Scientist: The target is the DNA-directed RNA polymerase subunit Rpo4, from the TACK group.

Target sequence: MMDLAERGPQNRRALTLAEVKALVFDRWSSSVESLTLDQRRLLIYLSKFTKVSDPKRAREAVEELMNRFKLKEEHAVMIVNILPEDEEELRAYLFKDYPLLSQQDYKEMLNLLKSLRE

Starting binder: GLLIIIVTIYFKDGTYVETPFPKNLKDGKVDVEEIAEVIEAAFEKVDKEHGKPFEDAKSLTIEIEEQ

Backbone model:
Amino acid sequence: MMDLAERGPQNRRALTLAEVKALVFDRWSSSVESLTLDQRRLLIYLSKFTKVSDPKRAREAVEELMNRFKLKEEHAVMIVNILPEDEEELRAYLFKDYPLLSQQDYKEMLNLLKSLRE
Amino acid sequence: GLLIIIVTIYFKDGTYVETPFPKNLKDGKVDVEEIAEVIEAAFEKVDKEHGKPFEDAKSLTIEIEEQ
Repeated sequence: MMDLAERGPQNRRALTLAEVKALVFDRWSSSVESLTLDQRRLLIYLSKFTKVSDPKRAREAVEELMNRFKLKEEHAVMIVNILPEDEEELRAYLFKDYPLLSQQDYKEMLNLLKSLRE
Repeated sequence: GLLIIIVTIYFKDGTYVETPFPKNLKDGKVDVEEIAEVIEAAFEKVDKEHGKPFEDAKSLTIEIEEQ
């Protein structure tokens, strides 16, 4: 688990679903027969919503979105988790908080997200 | 330690529901059991309070905020 305390004035952290899935698999690899119903439901949720399976690639994409487009971490994580398929969908998630993003910005974001698709 | 786990469920039209879950965890670290519990509770809440079943969700985020 990444160290939330090292972020100085920021005491809040967002996780990609790829990162959550990796932690779950690491934790439960030795206890397959003993999974509870809640643990199995989490696996179902993660299977349904996780579109980027490599947590390193997911985190790198989050960082690139933050650096190139000045997205807050929570919004970059949201976009990587959702992995919008077209510009209309992407704009629907970001327009209210980021009204100054250009059409070129959206095209570049979408190209980045397409590179993550498996 | 004291922390808040925040589950945000996003829908196709860009709307979302944010549900905070205050926790008092022994070592201040979030276990996967806590994540499973809050995800399930968040979906139950949005279904009951907003009439939005699991299938209406597009995705979700998990945020952890230290107190």

Every structure and effect here is a prediction, with no binding measurements behind it.

The first round changes the binder by Y10→R + E33→I. Y10 rests against target M78 and I82, while E33 only grazes target Q39. What happens?

Colleague: Predicted binding is weaker, so the starting binder remains the working design. R10 keeps M78 but loses I82, and I33 just brushes target R27 and W28. A charged, flexible arginine may cover that nonpolar patch less well than a ring, though either change could be responsible.

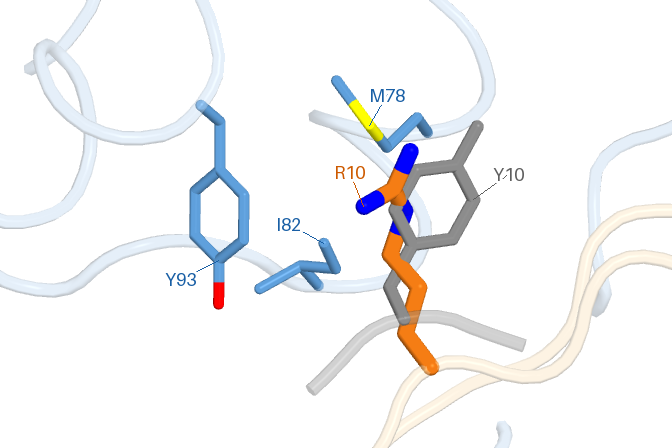
Y10→R near target M78, I82 and Y93, with the old side chain gray, the new one orange and target residues blue. Only one of the repeated predictions is pictured each time, with dashes for its possible hydrogen bonds; the text goes by what most predictions agree on, which may be fewer bonds.

Scientist: What about L60→F? This strand leucine touches target L17 and F49, and its backbone hydrogen-bonds to N81.

Colleague: That is predicted to boost binding greatly, and it enters the working design. F60 keeps those contacts and also reaches target Y45, while binder E40 and S59 gain hydrogen bonds. The larger ring probably fills a hydrophobic pocket that leucine leaves partly empty.

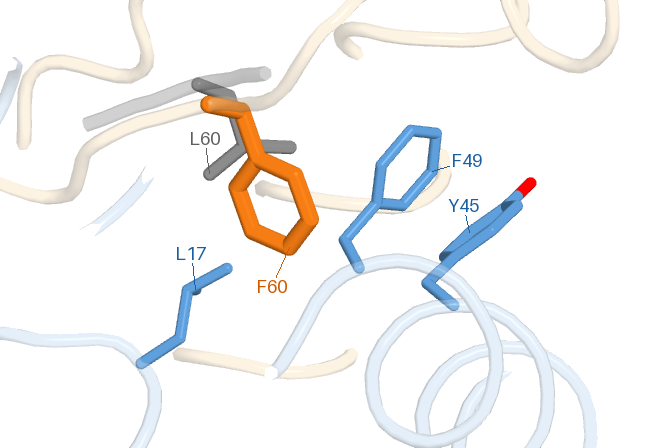
L60→F with target L17, Y45 and F49.

Scientist: And I35→L + A36→I, in the binder's helix? I35 lightly touches target L15, V20 and L42, and A36 sits against W28, D38, Q39 and L42.

Colleague: Predicted binding is much weaker, so both are dropped. L35 grazes target L23, I36 loses D38 and Q39, and binder E40 and F60 both lose target Y45. A bulky branch in alanine's snug place may push the helix out of position.

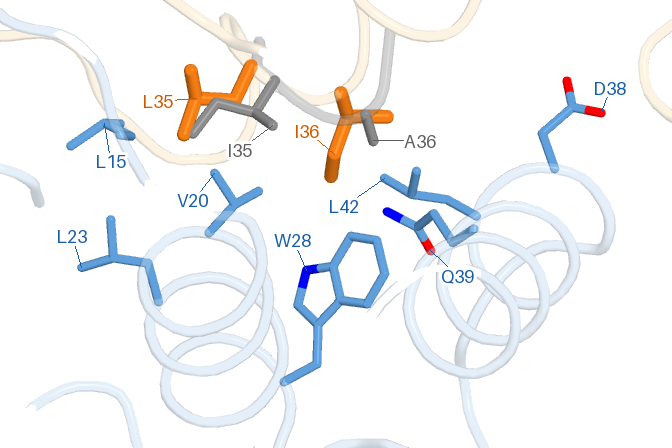
A36→I and I35→L amid target L15, V20, L23, W28, D38, Q39 and L42.

Scientist: Take F11→L + F43→L. The backbone of F11 hydrogen-bonds to target Y93, and F43 lies against Y45 and F49.

Colleague: The pair is predicted to diminish binding and is set aside. L11 has no lasting target contact, and L43 merely skims R41. Leucine may be a poor substitute for a ring beside those target aromatics, but its effect is mixed with that of the change at 11.

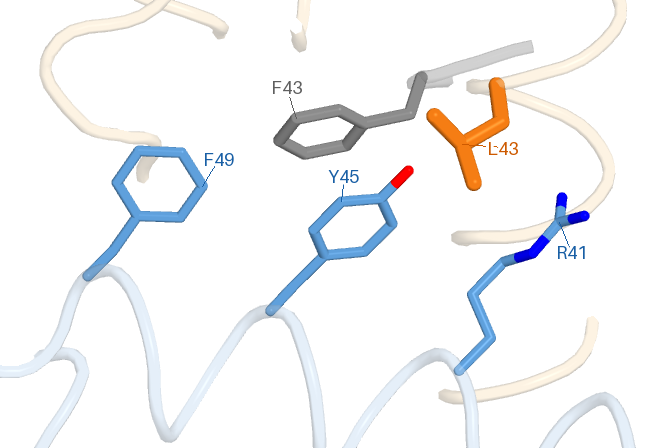
F43→L with target R41, Y45 and F49.

Scientist: How does I62→A + E66→V fare? Their backbones pair with target L15 and N11 respectively, and E66 also touches M2.

Colleague: Predicted binding falls sharply, and neither stays. Both backbone pairings survive and V66 meets target L4, but binder A36 and I39 lose contact with target Q39 and Y45. Alanine may leave a gap between the binder's strand and the target, which backbone bonds cannot make up for.

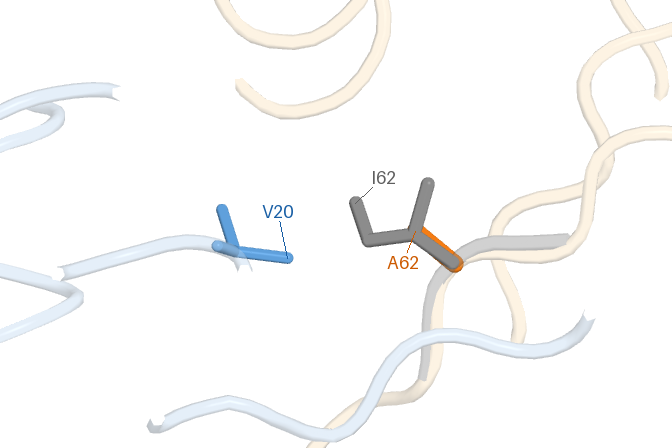
I62→A near target V20.

Scientist: Next is V32→I + E65→D. V32 nestles among target L23, V24, R27 and W28, and E65 leans on R12.

Colleague: The working design holds, as predicted binding is weaker. D65 gains a salt bridge to target R12, but I32 loses L23 and W28. Perhaps the extra carbon fits poorly at the start of the helix.

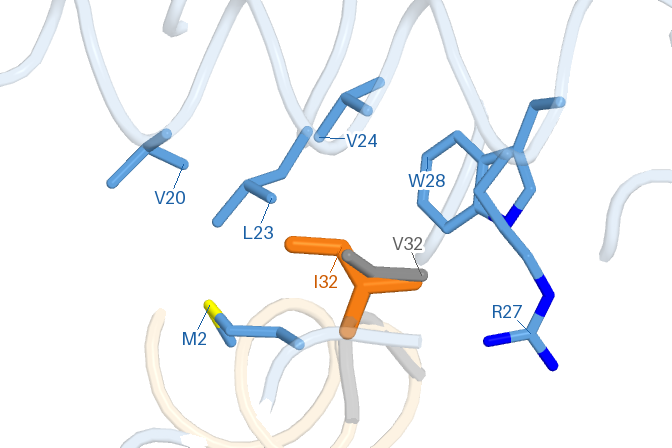
V32→I among target M2, V20, L23, V24, R27 and W28.

Scientist: What of S59→G + F60→V? S59 touches target I82 and hydrogen-bonds to the backbone of N81, and F60 spans L17, Y45 and F49.

Colleague: These are predicted to diminish binding severely and are discarded. G59 loses the hydrogen bond, and V60 reaches only F49 of that trio. Valine is probably too short for the pocket, and glycine may also loosen the strand.

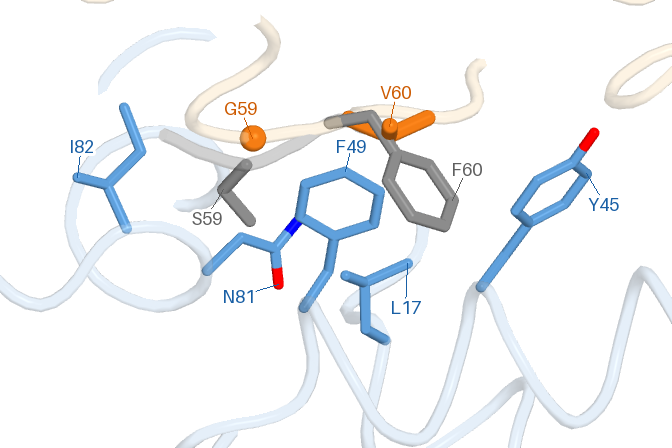
F60→V and S59→G with target L17, Y45, F49, N81 and I82.

Scientist: Consider K12→F + F43→I. Binder K12 hardly reaches target Y93, while F43 contacts Y45 and F49.

Colleague: Predicted binding is weaker, so neither is kept. The binder shifts on the target, F12 finds no stable partner, and I43 only brushes D38 and R41. Binder Y10 also loses target M78 and I82. As with leucine, the ring at 43 seems to be missed, though again it does not change alone.

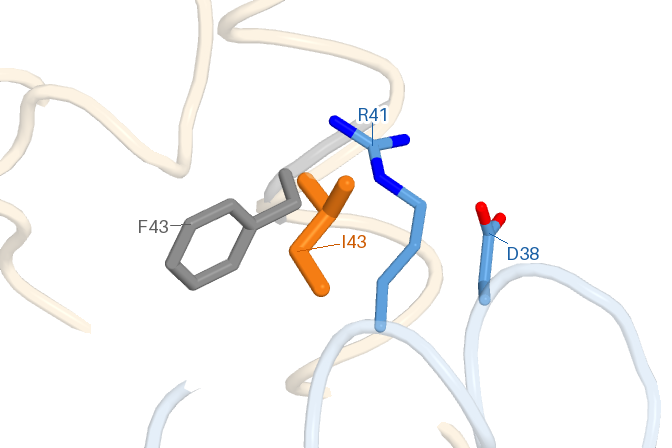
F43→I near target D38 and R41, with the old binder laid onto the new pose.

Scientist: Now I35→L + E63→L. I35 is at the fringe of target L15, V20 and L42. E63 forms a salt bridge with target R12 and touches A14, but lies near the like-charged E74.

Colleague: This is predicted to boost binding, and both join the working design. L35 remains peripheral. L63 lies along target R12 and A14, while binder E65 takes over the salt bridge. Removing the repulsion from E74 while preserving a partner for R12 may explain the gain, although L35 could contribute.

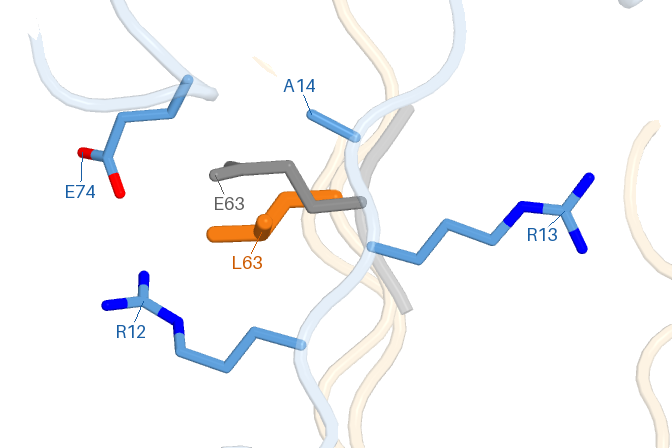
E63→L with target R12, R13, A14 and E74.

Scientist: And G14→K + E66→K? Binder G14 is just within reach of target A92 and Y93, and E66 pairs with N11 through its backbone.

Colleague: Predicted binding is essentially unchanged, so the working design stays put. K14 touches target E89, and K66 preserves the N11 pairing. A backbone bond needs no particular side chain, which may be why the charge reversal is tolerated.

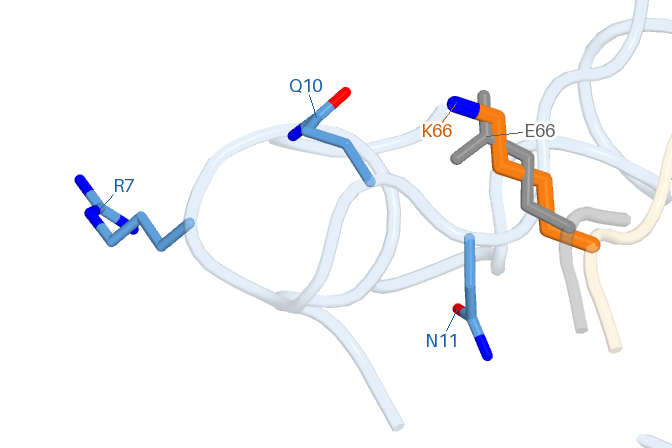
E66→K near target R7, Q10 and N11.

Scientist: What does I39→L do? This helix residue sits against target L42 and Y45.

Colleague: It is predicted to diminish binding greatly and is not retained. L39 keeps L42 but loses Y45, and binder Y10 and F11 lose target Y93. The two side chains are the same size, so the position of the branch probably matters.

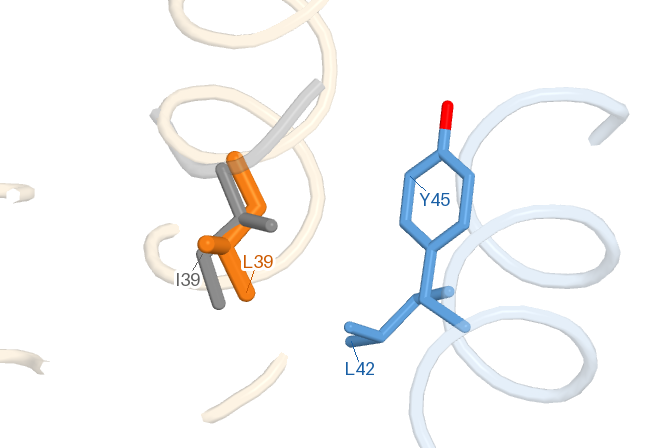
I39→L with target L42 and Y45.

Scientist: Then F60→H + L63→F? F60 occupies the target's L17, Y45 and F49 pocket, and L63 covers R12 and A14.

Colleague: Predicted binding is far weaker, and the pair is dropped. The binder's placement becomes too uncertain to describe new contacts. Polar histidine may suit the greasy pocket poorly, or phenylalanine may crowd position 63.

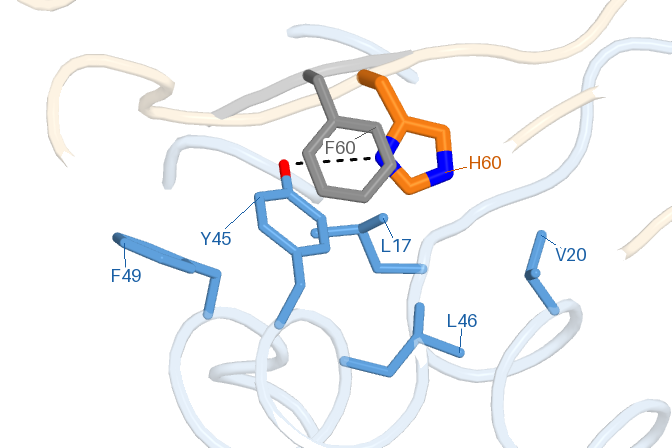
F60→H with target L17, V20, Y45, L46 and F49.

Scientist: How about D31→Q + F60→Y? D31 grazes target R27, and F60 is in that same pocket.

Colleague: Predicted binding is weaker, leaving the working design as it is. Q31 touches target M1 and hydrogen-bonds to R27, Y60 retains the phenylalanine's contacts, and binder F54 loses target I44. The contacts explain little here, though burying tyrosine's hydroxyl could be costly.

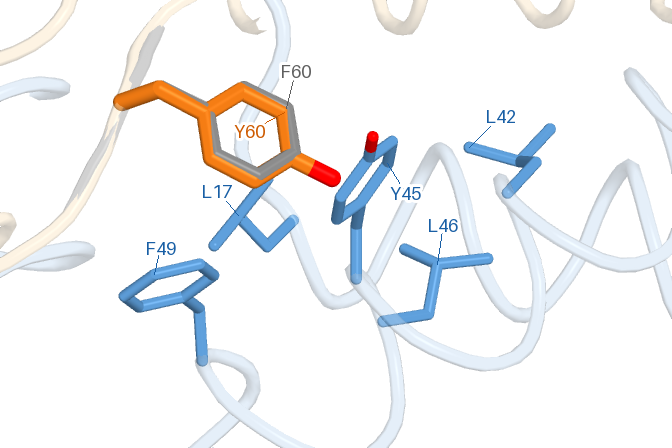
F60→Y with target L17, L42, Y45, L46 and F49.

Scientist: Next, V32→S + K58→V. V32 contacts target L23, V24, R27 and W28. K58 touches target I82, forms a salt bridge with E89 and bonds to K51 through the backbone.

Colleague: Predicted binding hardly moves, and neither is adopted. S32 keeps only W28, now with a hydrogen bond, while V58 trades the salt bridge for contact with target Y93. Gains may offset losses, so position 32 need not be strictly hydrophobic.

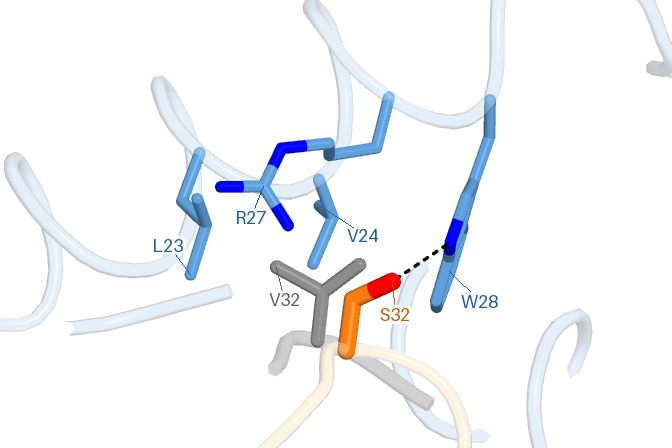
V32→S with target L23, V24, R27 and W28.

Scientist: What about T61→V + E66→K? T61 lies against target V77 and M78, and E66 pairs with N11.

Colleague: Predicted binding is stronger, and both are carried forward. V61 has the same neighbors, and K66 adds target A5. Valine replaces threonine's hydroxyl with a methyl, which plausibly suits this nonpolar patch. K66 brings no net gain alongside K14, hinting that V61 matters more without proving it.

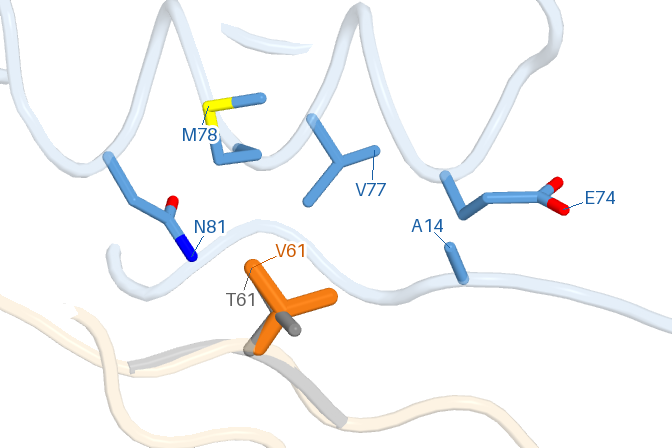
T61→V with target A14, E74, V77, M78 and N81.

Scientist: And F60→A, alone? The ring contacts target L17, Y45 and F49, and the backbone bonds to N81.

Colleague: Predicted binding drops steeply, so F60 stays. A60 keeps the backbone bond but loses the pocket contacts. With no accompanying change, this points to the side chain as an anchor.

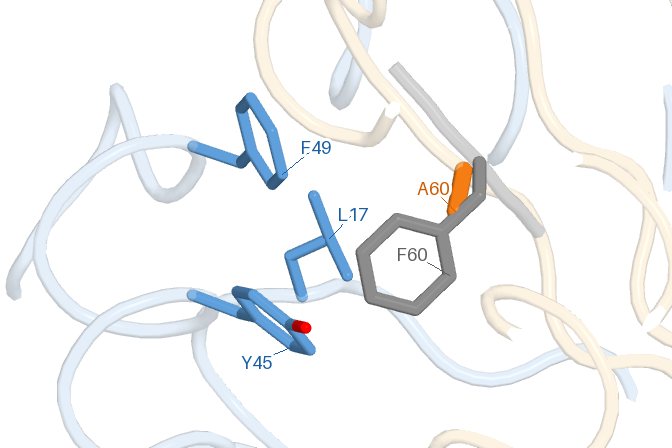
F60→A with target L17, Y45 and F49.

Scientist: How does I39→L fare now that V61 and K66 are present? I39 still touches target L42 and Y45.

Colleague: It is predicted to diminish binding, and isoleucine remains. This time L39 keeps Y45 and loses L42, while binder F43 loses target F49. In both settings, leucine seems unable to meet the two neighbors at once.

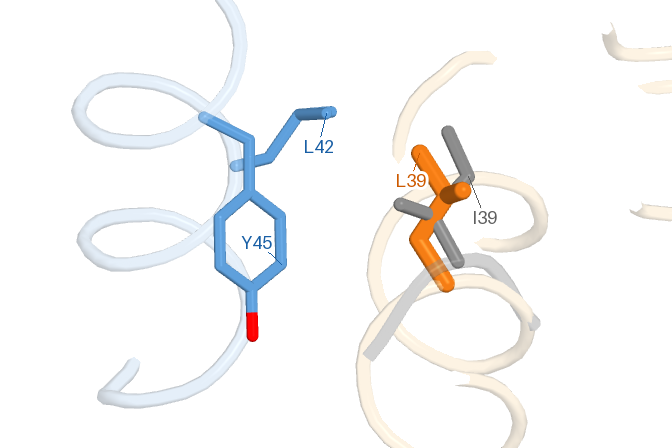
I39→L beside target L42 and Y45.

Scientist: Which design is best overall?

Colleague: The one carrying I35→L + L60→F + T61→V + E63→L + E66→K. Its predicted binding is far stronger than the starting binder's, and its interface is modelled with confidence.

Final sequence: GLLIIIVTIYFKDGTYVETPFPKNLKDGKVDVEELAEVIEAAFEKVDKEHGKPFEDAKSFVILIEKQ

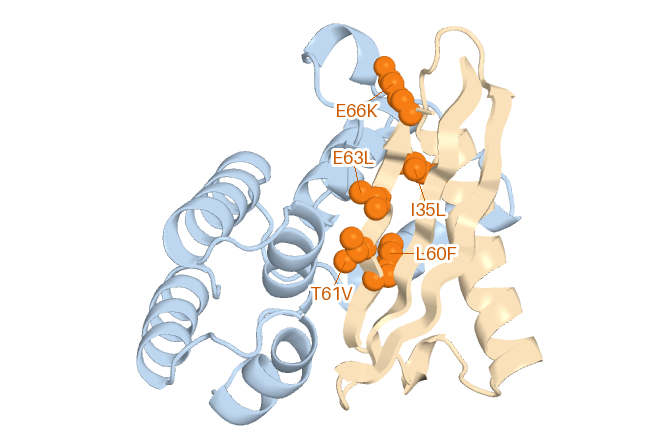
The whole final complex, with the target pale blue, the binder pale orange and side chains that differ from the start as orange spheres.

Scientist: So what does this target want from a binder?

Colleague: The predictions favor covering its hydrophobic surface around L17, L42, Y45 and F49. The clearest preferences are phenylalanine at binder position 60 and isoleucine at 39, each supported by single changes. Paired changes suggest keeping an aromatic ring at 43, a small alanine at 36, and tyrosine at 10 against target M78 and I82.

They also favor a strand whose backbone pairs with target L15, R13 and N11 through binder positions 62, 64 and 66. Nonpolar side chains appear to suit 61, 62 and 63, with serine at 59 bonding to target N81 and glutamate at 65 meeting R12.

The predictions argue against smaller or more polar residues at 60 and leucine at 39. Less certainly, they argue against extra bulk at 32 or 36, trimming 62, and placing an acid near target E74.